Scientist: The target is a bacterial Rrf2 family transcriptional regulator: MRLSSKGRYGVRAMLDVAVHEGIGPVSVKSISQREGISLNYLEQIFNQLRKAGLVKSVRGPGGGFLLSLRAREIKIMDIMKALKEAVTPVYCLDNKKKAHCKYITDCSPRLLWRELGDKIKEVLEKTSLEDLLEKSRKTSSLSQPETNTSFKFKERIK

The starting binder is a nanobody: QVQLVESGGGLVRPGGSLRLSCAASGSNVRFSYMGWYRQAPGKQRELVARILITGSISYADSVKGRFTISRDNAKNAVYLQMNSLKPEDTAVYYCNALSQDPSQIEYWGQGTQVTVSS

A model of the two together, with the target as the first chain:
Amino acid sequence: MRLSSKGRYGVRAMLDVAVHEGIGPVSVKSISQREGISLNYLEQIFNQLRKAGLVKSVRGPGGGFLLSLRAREIKIMDIMKALKEAVTPVYCLDNKKKAHCKYITDCSPRLLWRELGDKIKEVLEKTSLEDLLEKSRKTSSLSQPETNTSFKFKERIK
Amino acid sequence: QVQLVESGGGLVRPGGSLRLSCAASGSNVRFSYMGWYRQAPGKQRELVARILITGSISYADSVKGRFTISRDNAKNAVYLQMNSLKPEDTAVYYCNALSQDPSQIEYWGQGTQVTVSS
Repeated sequence: MRLSSKGRYGVRAMLDVAVHEGIGPVSVKSISQREGISLNYLEQIFNQLRKAGLVKSVRGPGGGFLLSLRAREIKIMDIMKALKEAVTPVYCLDNKKKAHCKYITDCSPRLLWRELGDKIKEVLEKTSLEDLLEKSRKTSSLSQPETNTSFKFKERIK
Repeated sequence: QVQLVESGGGLVRPGGSLRLSCAASGSNVRFSYMGWYRQAPGKQRELVARILITGSISYADSVKGRFTISRDNAKNAVYLQMNSLKPEDTAVYYCNALSQDPSQIEYWGQGTQVTVSS
């Protein structure tokens, strides 16, 4: 199963706002340049994010977007819902396709796929935008050499 | 012109319950989110609970498990069920909403007093 490009771009765009909003509103143009996502596509994404209440727009020169909630209050599932992204592993779990699968009452593989879909939704509901920011900071921290006991001893004697 | 009107505040003993209601008057404005803030004397206003139009809910840590927010999109109304009330919950409670249109106007009610006291 793959998330659509819209879902992936939505998460990347929200992370970009979270990282850069400390200086002021984050323009869609700047996100487009940093993330390599077309300006027109990002404008569509941000319109949906705004309608869902996840971002606030600031008009005029120097304008752009700010998070409307703290990053810890924004779940990844909130972003998927705002963008109307399906997060099911197979078509027969999609509401638009469920009529085809309703005639199969004894489908053991469909029960497996439902369980997988439920776990995917659970992960997205538990993961906040702040969780992703924190993982990014820890990854950056882990890219530096960690001192072992003898390395730390040498550093401290200096 | 949109106005948020709160109701349901009052005086209650510790351990008691209250249900706050807030309804939008005026035109058929849609809200991206609705929620509740509170402000105790001498303190800054703080978020209590917020519910997005998508149904996603956020609570302050101090009220999790005791308070429940819900909304009725058809009535443009938001509700706060407050159970197991403590003296620390004493505050003026404000309804808050953000309009969905591109202007994103933030609306505030006038507030309703909640007092938790013996």

Where does it sit?

Colleague: All the structures and outcomes here are predictions, untested by experiment. Numbering is sequential along each chain, with no antibody scheme. The binder's CDR3 loop lies along target R50 to R59, where a helix leads into a strand, and binder E106 forms a salt bridge with target K56. CDR2 meets target L69, D78 and K81.

Scientist: What does the substitution I53Q do in CDR2?

Colleague: The isoleucine grazes target K51 and A52. With glutamine, the modelled interface deteriorates. The new side chain only brushes target K51, while binder Y33 settles against target G53. These small differences don't explain the result, and the start remains the working design.

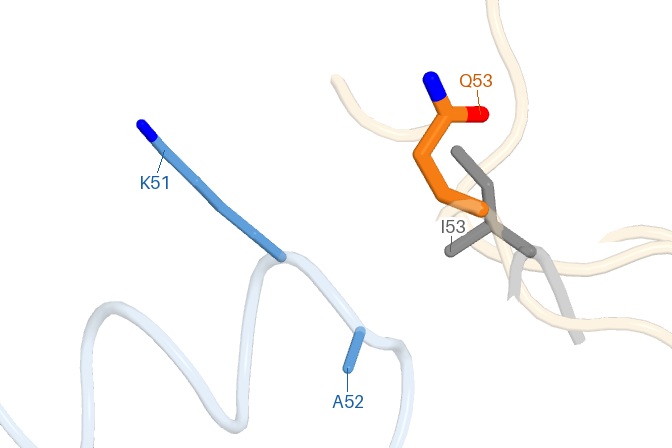
I53Q beside target K51 and A52, with the old side chain gray, the new one orange and target residues blue. The close-ups each come from a single predicted structure, whose polar contacts are dashed; the text counts only contacts that most of the models share.

Scientist: And P102Q with S103E, in CDR3?

Colleague: The proline rests on target R50 and makes a backbone hydrogen bond to target R59, which the serine skims. The modelled interface is essentially unchanged. Glutamine keeps the first contact, and glutamate finds no steady partner, suggesting some tolerance here. Neither is kept.

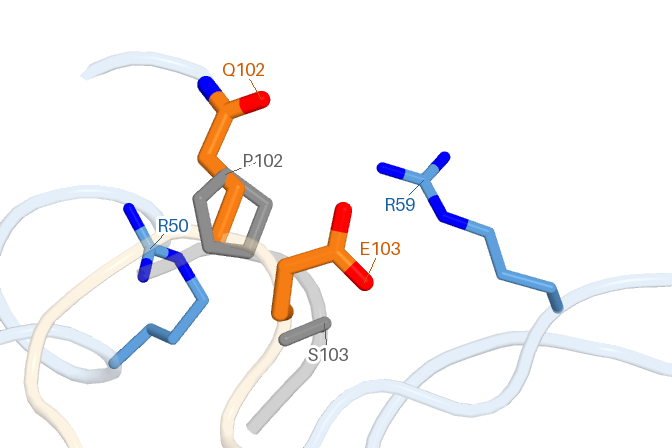
P102Q and S103E near target R50 and R59.

Scientist: How about Y33E in CDR1 with S58T in CDR2?

Colleague: The tyrosine lightly touches target G53, K56 and S68, and the serine brushes target E73. This candidate's modelled interface deteriorates sharply, leaving no reliable pose. A charge at binder position 33 may be costly to bury, but neither substitution is isolated.

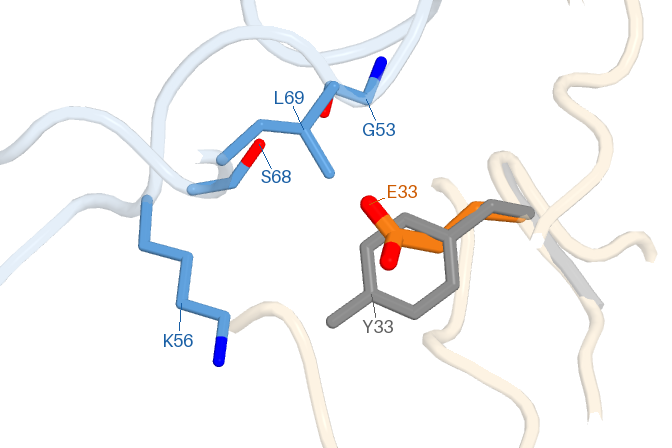
Y33E overlaid on the working design's pose, near target G53, K56, S68 and L69.

Scientist: What happens with S32E and Q100Y?

Colleague: Binder S32, in CDR1, skims target R50 through G53. Binder Q100, in CDR3, hydrogen-bonds to target R50 and the backbone of target K51. There is a large deterioration, and the binder cannot be placed confidently. The bigger side chains may crowd the helix end.

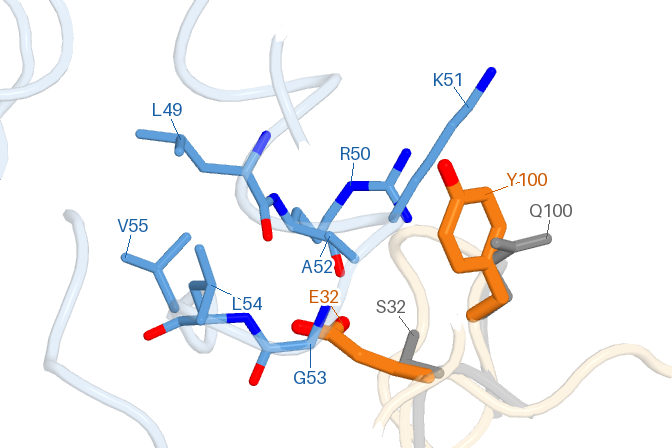
Q100Y and S32E overlaid on the working design's pose, along target L49 to V55.

Scientist: And Y33R, D101F and Q104M together?

Colleague: Besides the tyrosine's light contacts, binder D101 bonds through its backbone to target R50. Binder Q104 lies against target R50 and K56 and hydrogen-bonds to target V55 and S57. The modelled interface deteriorates severely, with no dependable pose. Methionine cannot reproduce glutamine's side-chain hydrogen bonds, which is one possible cause.

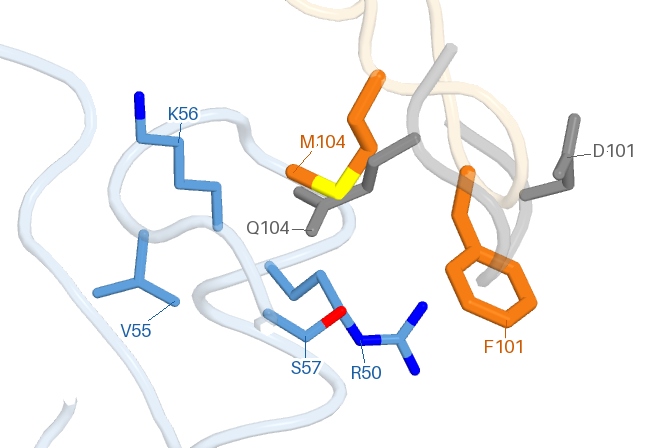
Q104M and D101F with target R50, V55, K56 and S57.

Scientist: What about Y33N with S56K?

Colleague: The tyrosine is only loosely engaged, and binder S56, in CDR2, hydrogen-bonds to target D78. The modelled interface improves, making this the working design. Asparagine bonds to the backbone of target G53. Lysine lies against target L69, bonds to the backbone of target E73 and forms a salt bridge with target D78. Binder T54 trades target K81 for A52. A positive charge plausibly suits this acidic patch, though either substitution could be responsible.

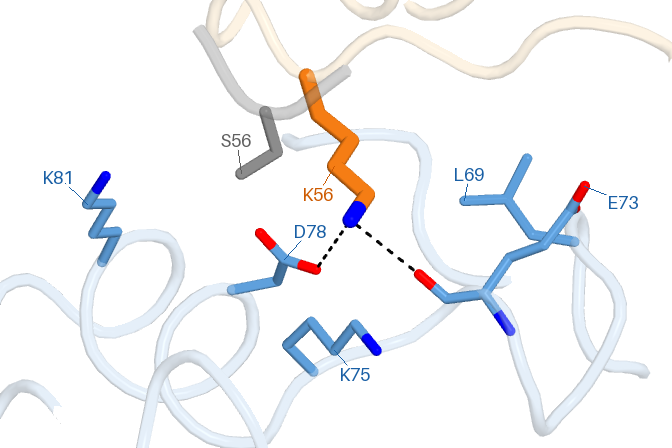
S56K among target L69, E73, K75, D78 and K81.

Scientist: What does S58F do on that design?

Colleague: The serine now hydrogen-bonds to target E73. Replacing it makes the modelled interface deteriorate greatly. Phenylalanine rests on that glutamate, and binder P102 loses its bond to target R59. In this pose, the ring apparently doesn't repay the lost hydrogen bonds.

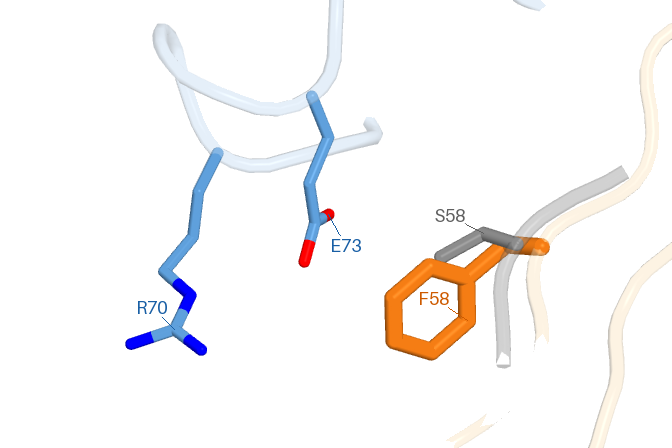
S58F beside target R70 and E73.

Scientist: And R50T in CDR2, with S103Q and Q104Y?

Colleague: Binder R50 bonds to the backbone of target S68 and leans on target L69. Binder S103 grazes target R59, and binder Q104 bonds to the target strand. The deterioration is severe, and no trustworthy pose emerges. Disturbing hydrogen bonds in two loops at once may be too much.

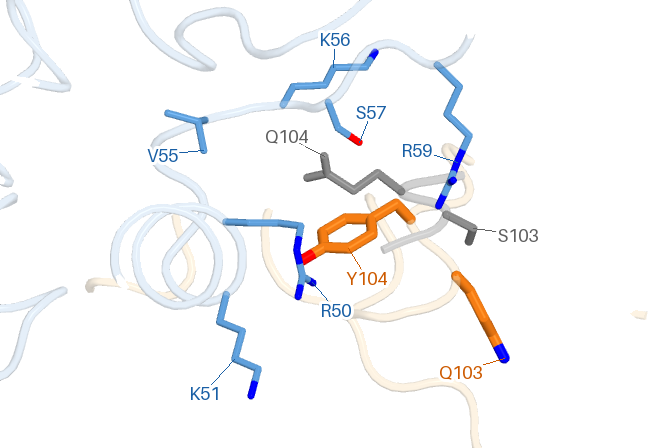
Q104Y and S103Q overlaid on the working design's pose, near target R50, V55, K56, S57 and R59.

Scientist: How does N33L fare alone?

Colleague: The asparagine touches target G53 and bonds to its backbone. With leucine the modelled interface improves, and the substitution is carried forward. Leucine merely brushes target G53 and S68, and binder Q104 loses contact with target K56. The contacts don't explain the gain, but the asparagine's hydrogen bond seems dispensable.

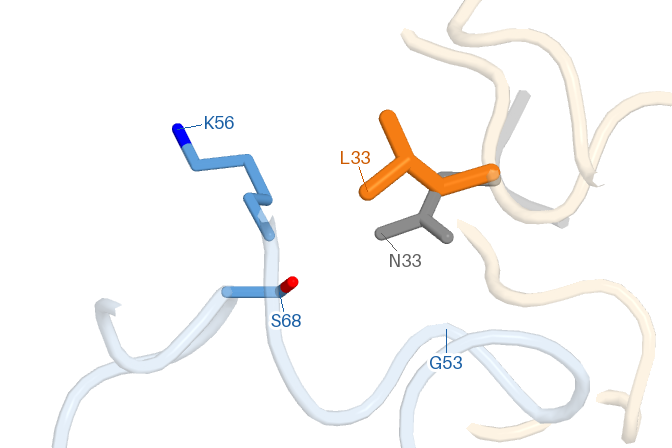
N33L near target G53, K56 and S68.

Scientist: And S58F with that leucine in place?

Colleague: The serine still bonds to target E73. Again the modelled interface deteriorates sharply. The ring meets target L69 and E73, while binder R50 and L52 lose target L69, and binder Y59 loses a backbone bond to target R70. Here the ring seems to displace its neighbours.

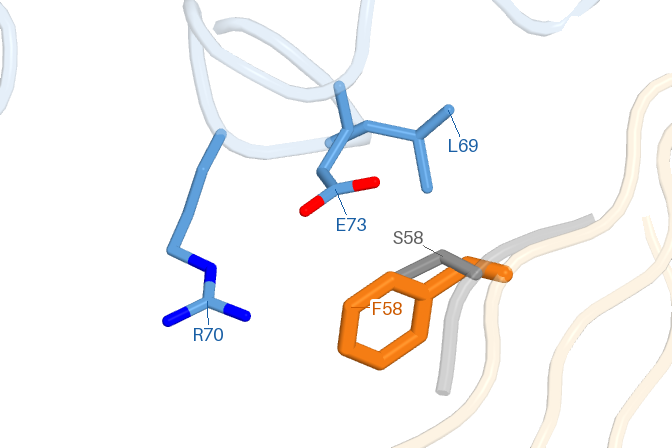
S58F beside target L69, R70 and E73.

Scientist: What about combining K56Q, S58F and Q104G?

Colleague: Binder K56 holds the salt bridge to target D78, the serine bonds to target E73, and binder Q104 engages target R50 and S57. The modelled interface improves, so all three join the working design. The pose shifts: binder Q56 lies against target D78 and K81, phenylalanine against target E73 and K75, and glycine has no steady partner. Binder S32, L33 and framework L47 gain contacts with target A52, L69 and E73, respectively. Binder R50 also leaves the like charge of target K56. Shorter side chains at binder positions 56 and 104 may allow a pose that accommodates the ring, though their roles aren't separated.

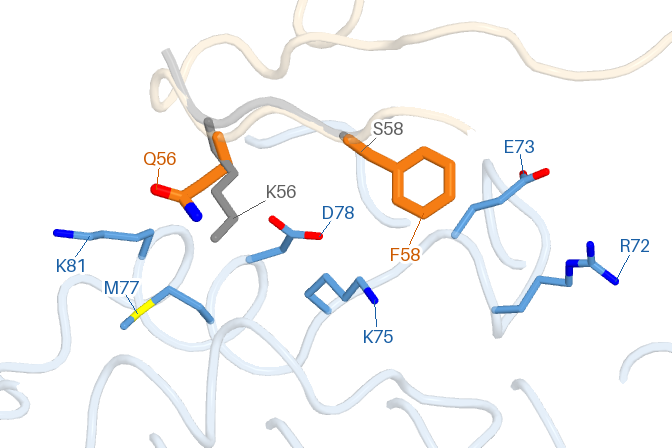
K56Q and S58F near target E73, K75, D78 and K81, with the old binder overlaid on the new pose.

Scientist: What follows from S32D, L52P and F58E?

Colleague: The serine touches target A52, the CDR2 leucine target L54 and D78, and the phenylalanine target E73 and K75. The modelled interface deteriorates heavily, without a credible pose. Proline could distort CDR2, and glutamate could repel target E73.

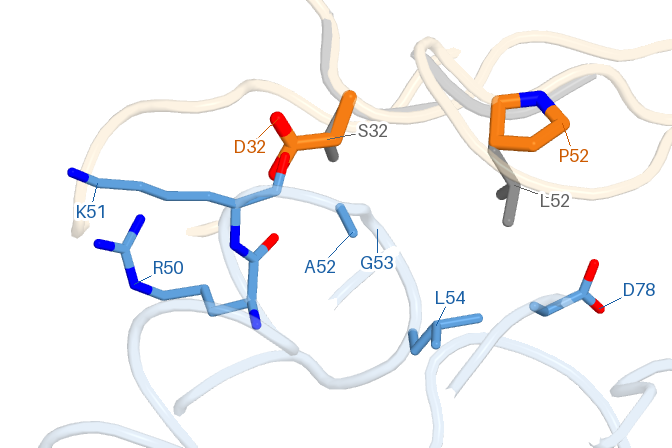
S32D and L52P overlaid on the working design's pose, near target R50 to L54 and D78.

Scientist: And L33H, Q56E and P102W?

Colleague: The leucine rests on target L69 and the glutamine on target D78 and K81, while the proline's backbone bonds to target S57. A large deterioration follows, leaving the placement uncertain. Repulsion from target D78 or tryptophan's bulk might contribute.

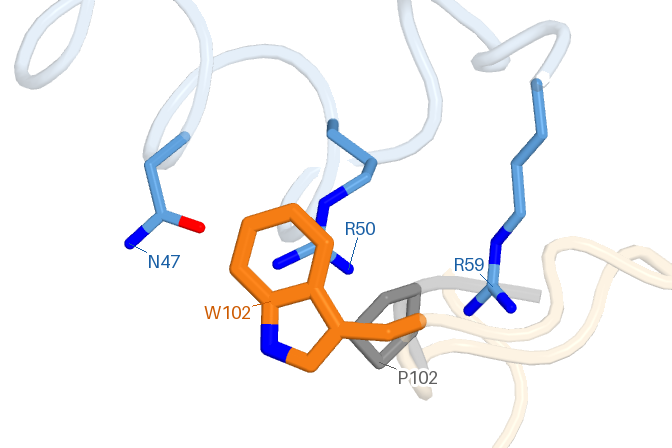
P102W overlaid on the working design's pose, near target N47, R50 and R59.

Scientist: How about L33F, Q56S and F58S?

Colleague: The existing residues together cover target L69, E73, K75, D78 and K81. This candidate's modelled interface deteriorates greatly. Binder F33 meets target G53, and the serines bond to target D78 and the backbone of target E73. Binder R50 loses its own bonds to those two partners, and binder S32 loses target A52. The small polar contacts seem a poor exchange.

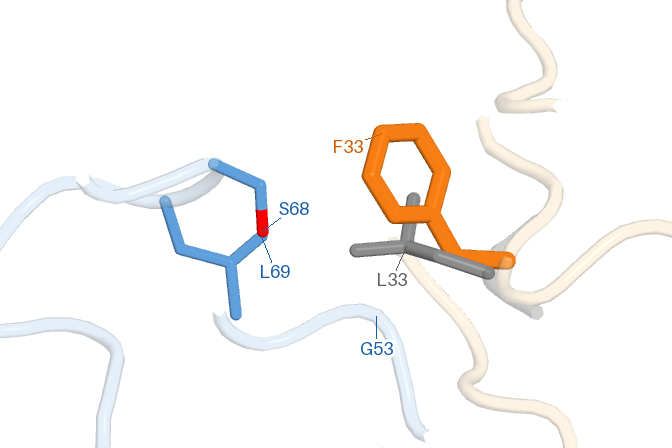
L33F near target G53, S68 and L69.

Scientist: What does L52Y do alone?

Colleague: The leucine sits against target L54 and D78. With tyrosine, the modelled interface deteriorates severely and no convincing pose remains. The space is probably too tight for the ring.

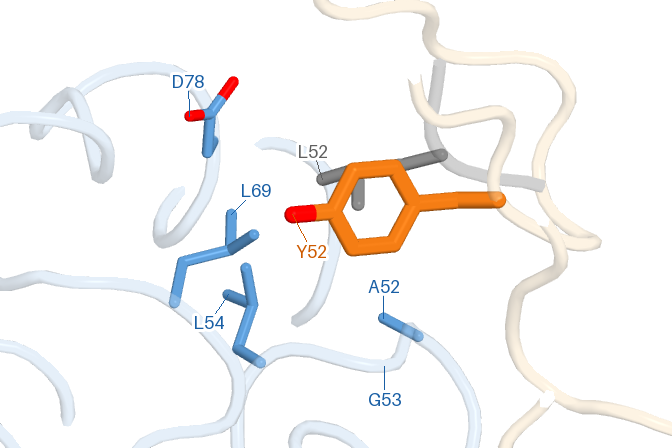
L52Y overlaid on the working design's pose, among target A52, G53, L54, L69 and D78.

Scientist: And R50H?

Colleague: Binder R50 leans on target L69, bonds to the backbone of target E73 and pairs with the charge of target D78. The modelled interface deteriorates sharply. Histidine keeps only the first contact. Binder Q56 gains a bond to target D78, but binder S32 loses target A52. Shorter and mostly neutral, histidine likely lacks the necessary reach and charge.

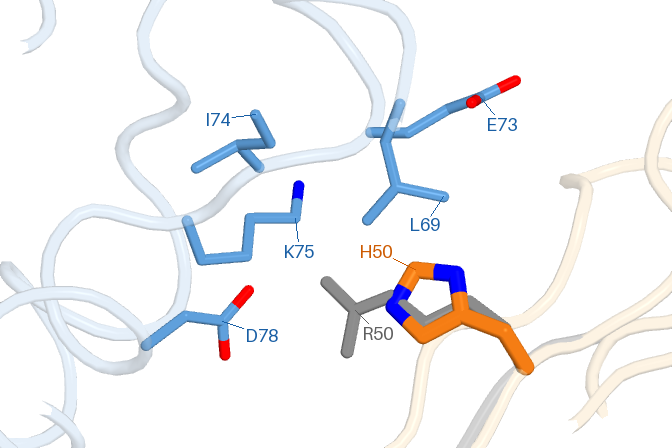
R50H near target L69, E73, I74, K75 and D78.

Scientist: Which candidate is best overall?

Colleague: The one carrying Y33L, S56Q, S58F and Q104G relative to the start. Its modelled interface is confidently placed and greatly improved: QVQLVESGGGLVRPGGSLRLSCAASGSNVRFSLMGWYRQAPGKQRELVARILITGQIFYADSVKGRFTISRDNAKNAVYLQMNSLKPEDTAVYYCNALSQDPSGIEYWGQGTQVTVSS

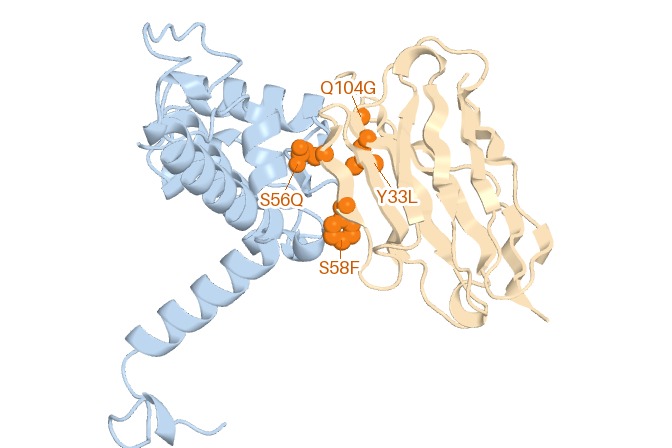
The whole final complex, with the target pale blue, the binder pale orange and side chains that differ from the start as orange spheres.

Scientist: So what does this target want from a binder?

Colleague: The predictions favor arginine at binder position 50, reaching target D78 and the backbone of target E73, and leucine at binder position 52, against target L54. They also favor leucine at binder position 33, which ends up on target L69. Single substitutions support all three choices.

Binder Q56, F58 and G104 are favored as a set, since the phenylalanine alone is strongly disfavored. In CDR3, binder Q100, D101 and P102 hydrogen-bond to target R50, K51 and S57, largely through backbone atoms, and acidic binder E106 pairs with target K56, though their separate contributions are unknown.

The predictions argue against a bulky ring at binder position 52, losing the long positive side chain at 50, or glutamine at 53. Less certainly, because the evidence comes from combinations, they disfavor charge at binder position 33 and acidic residues at 32, 56 or 58.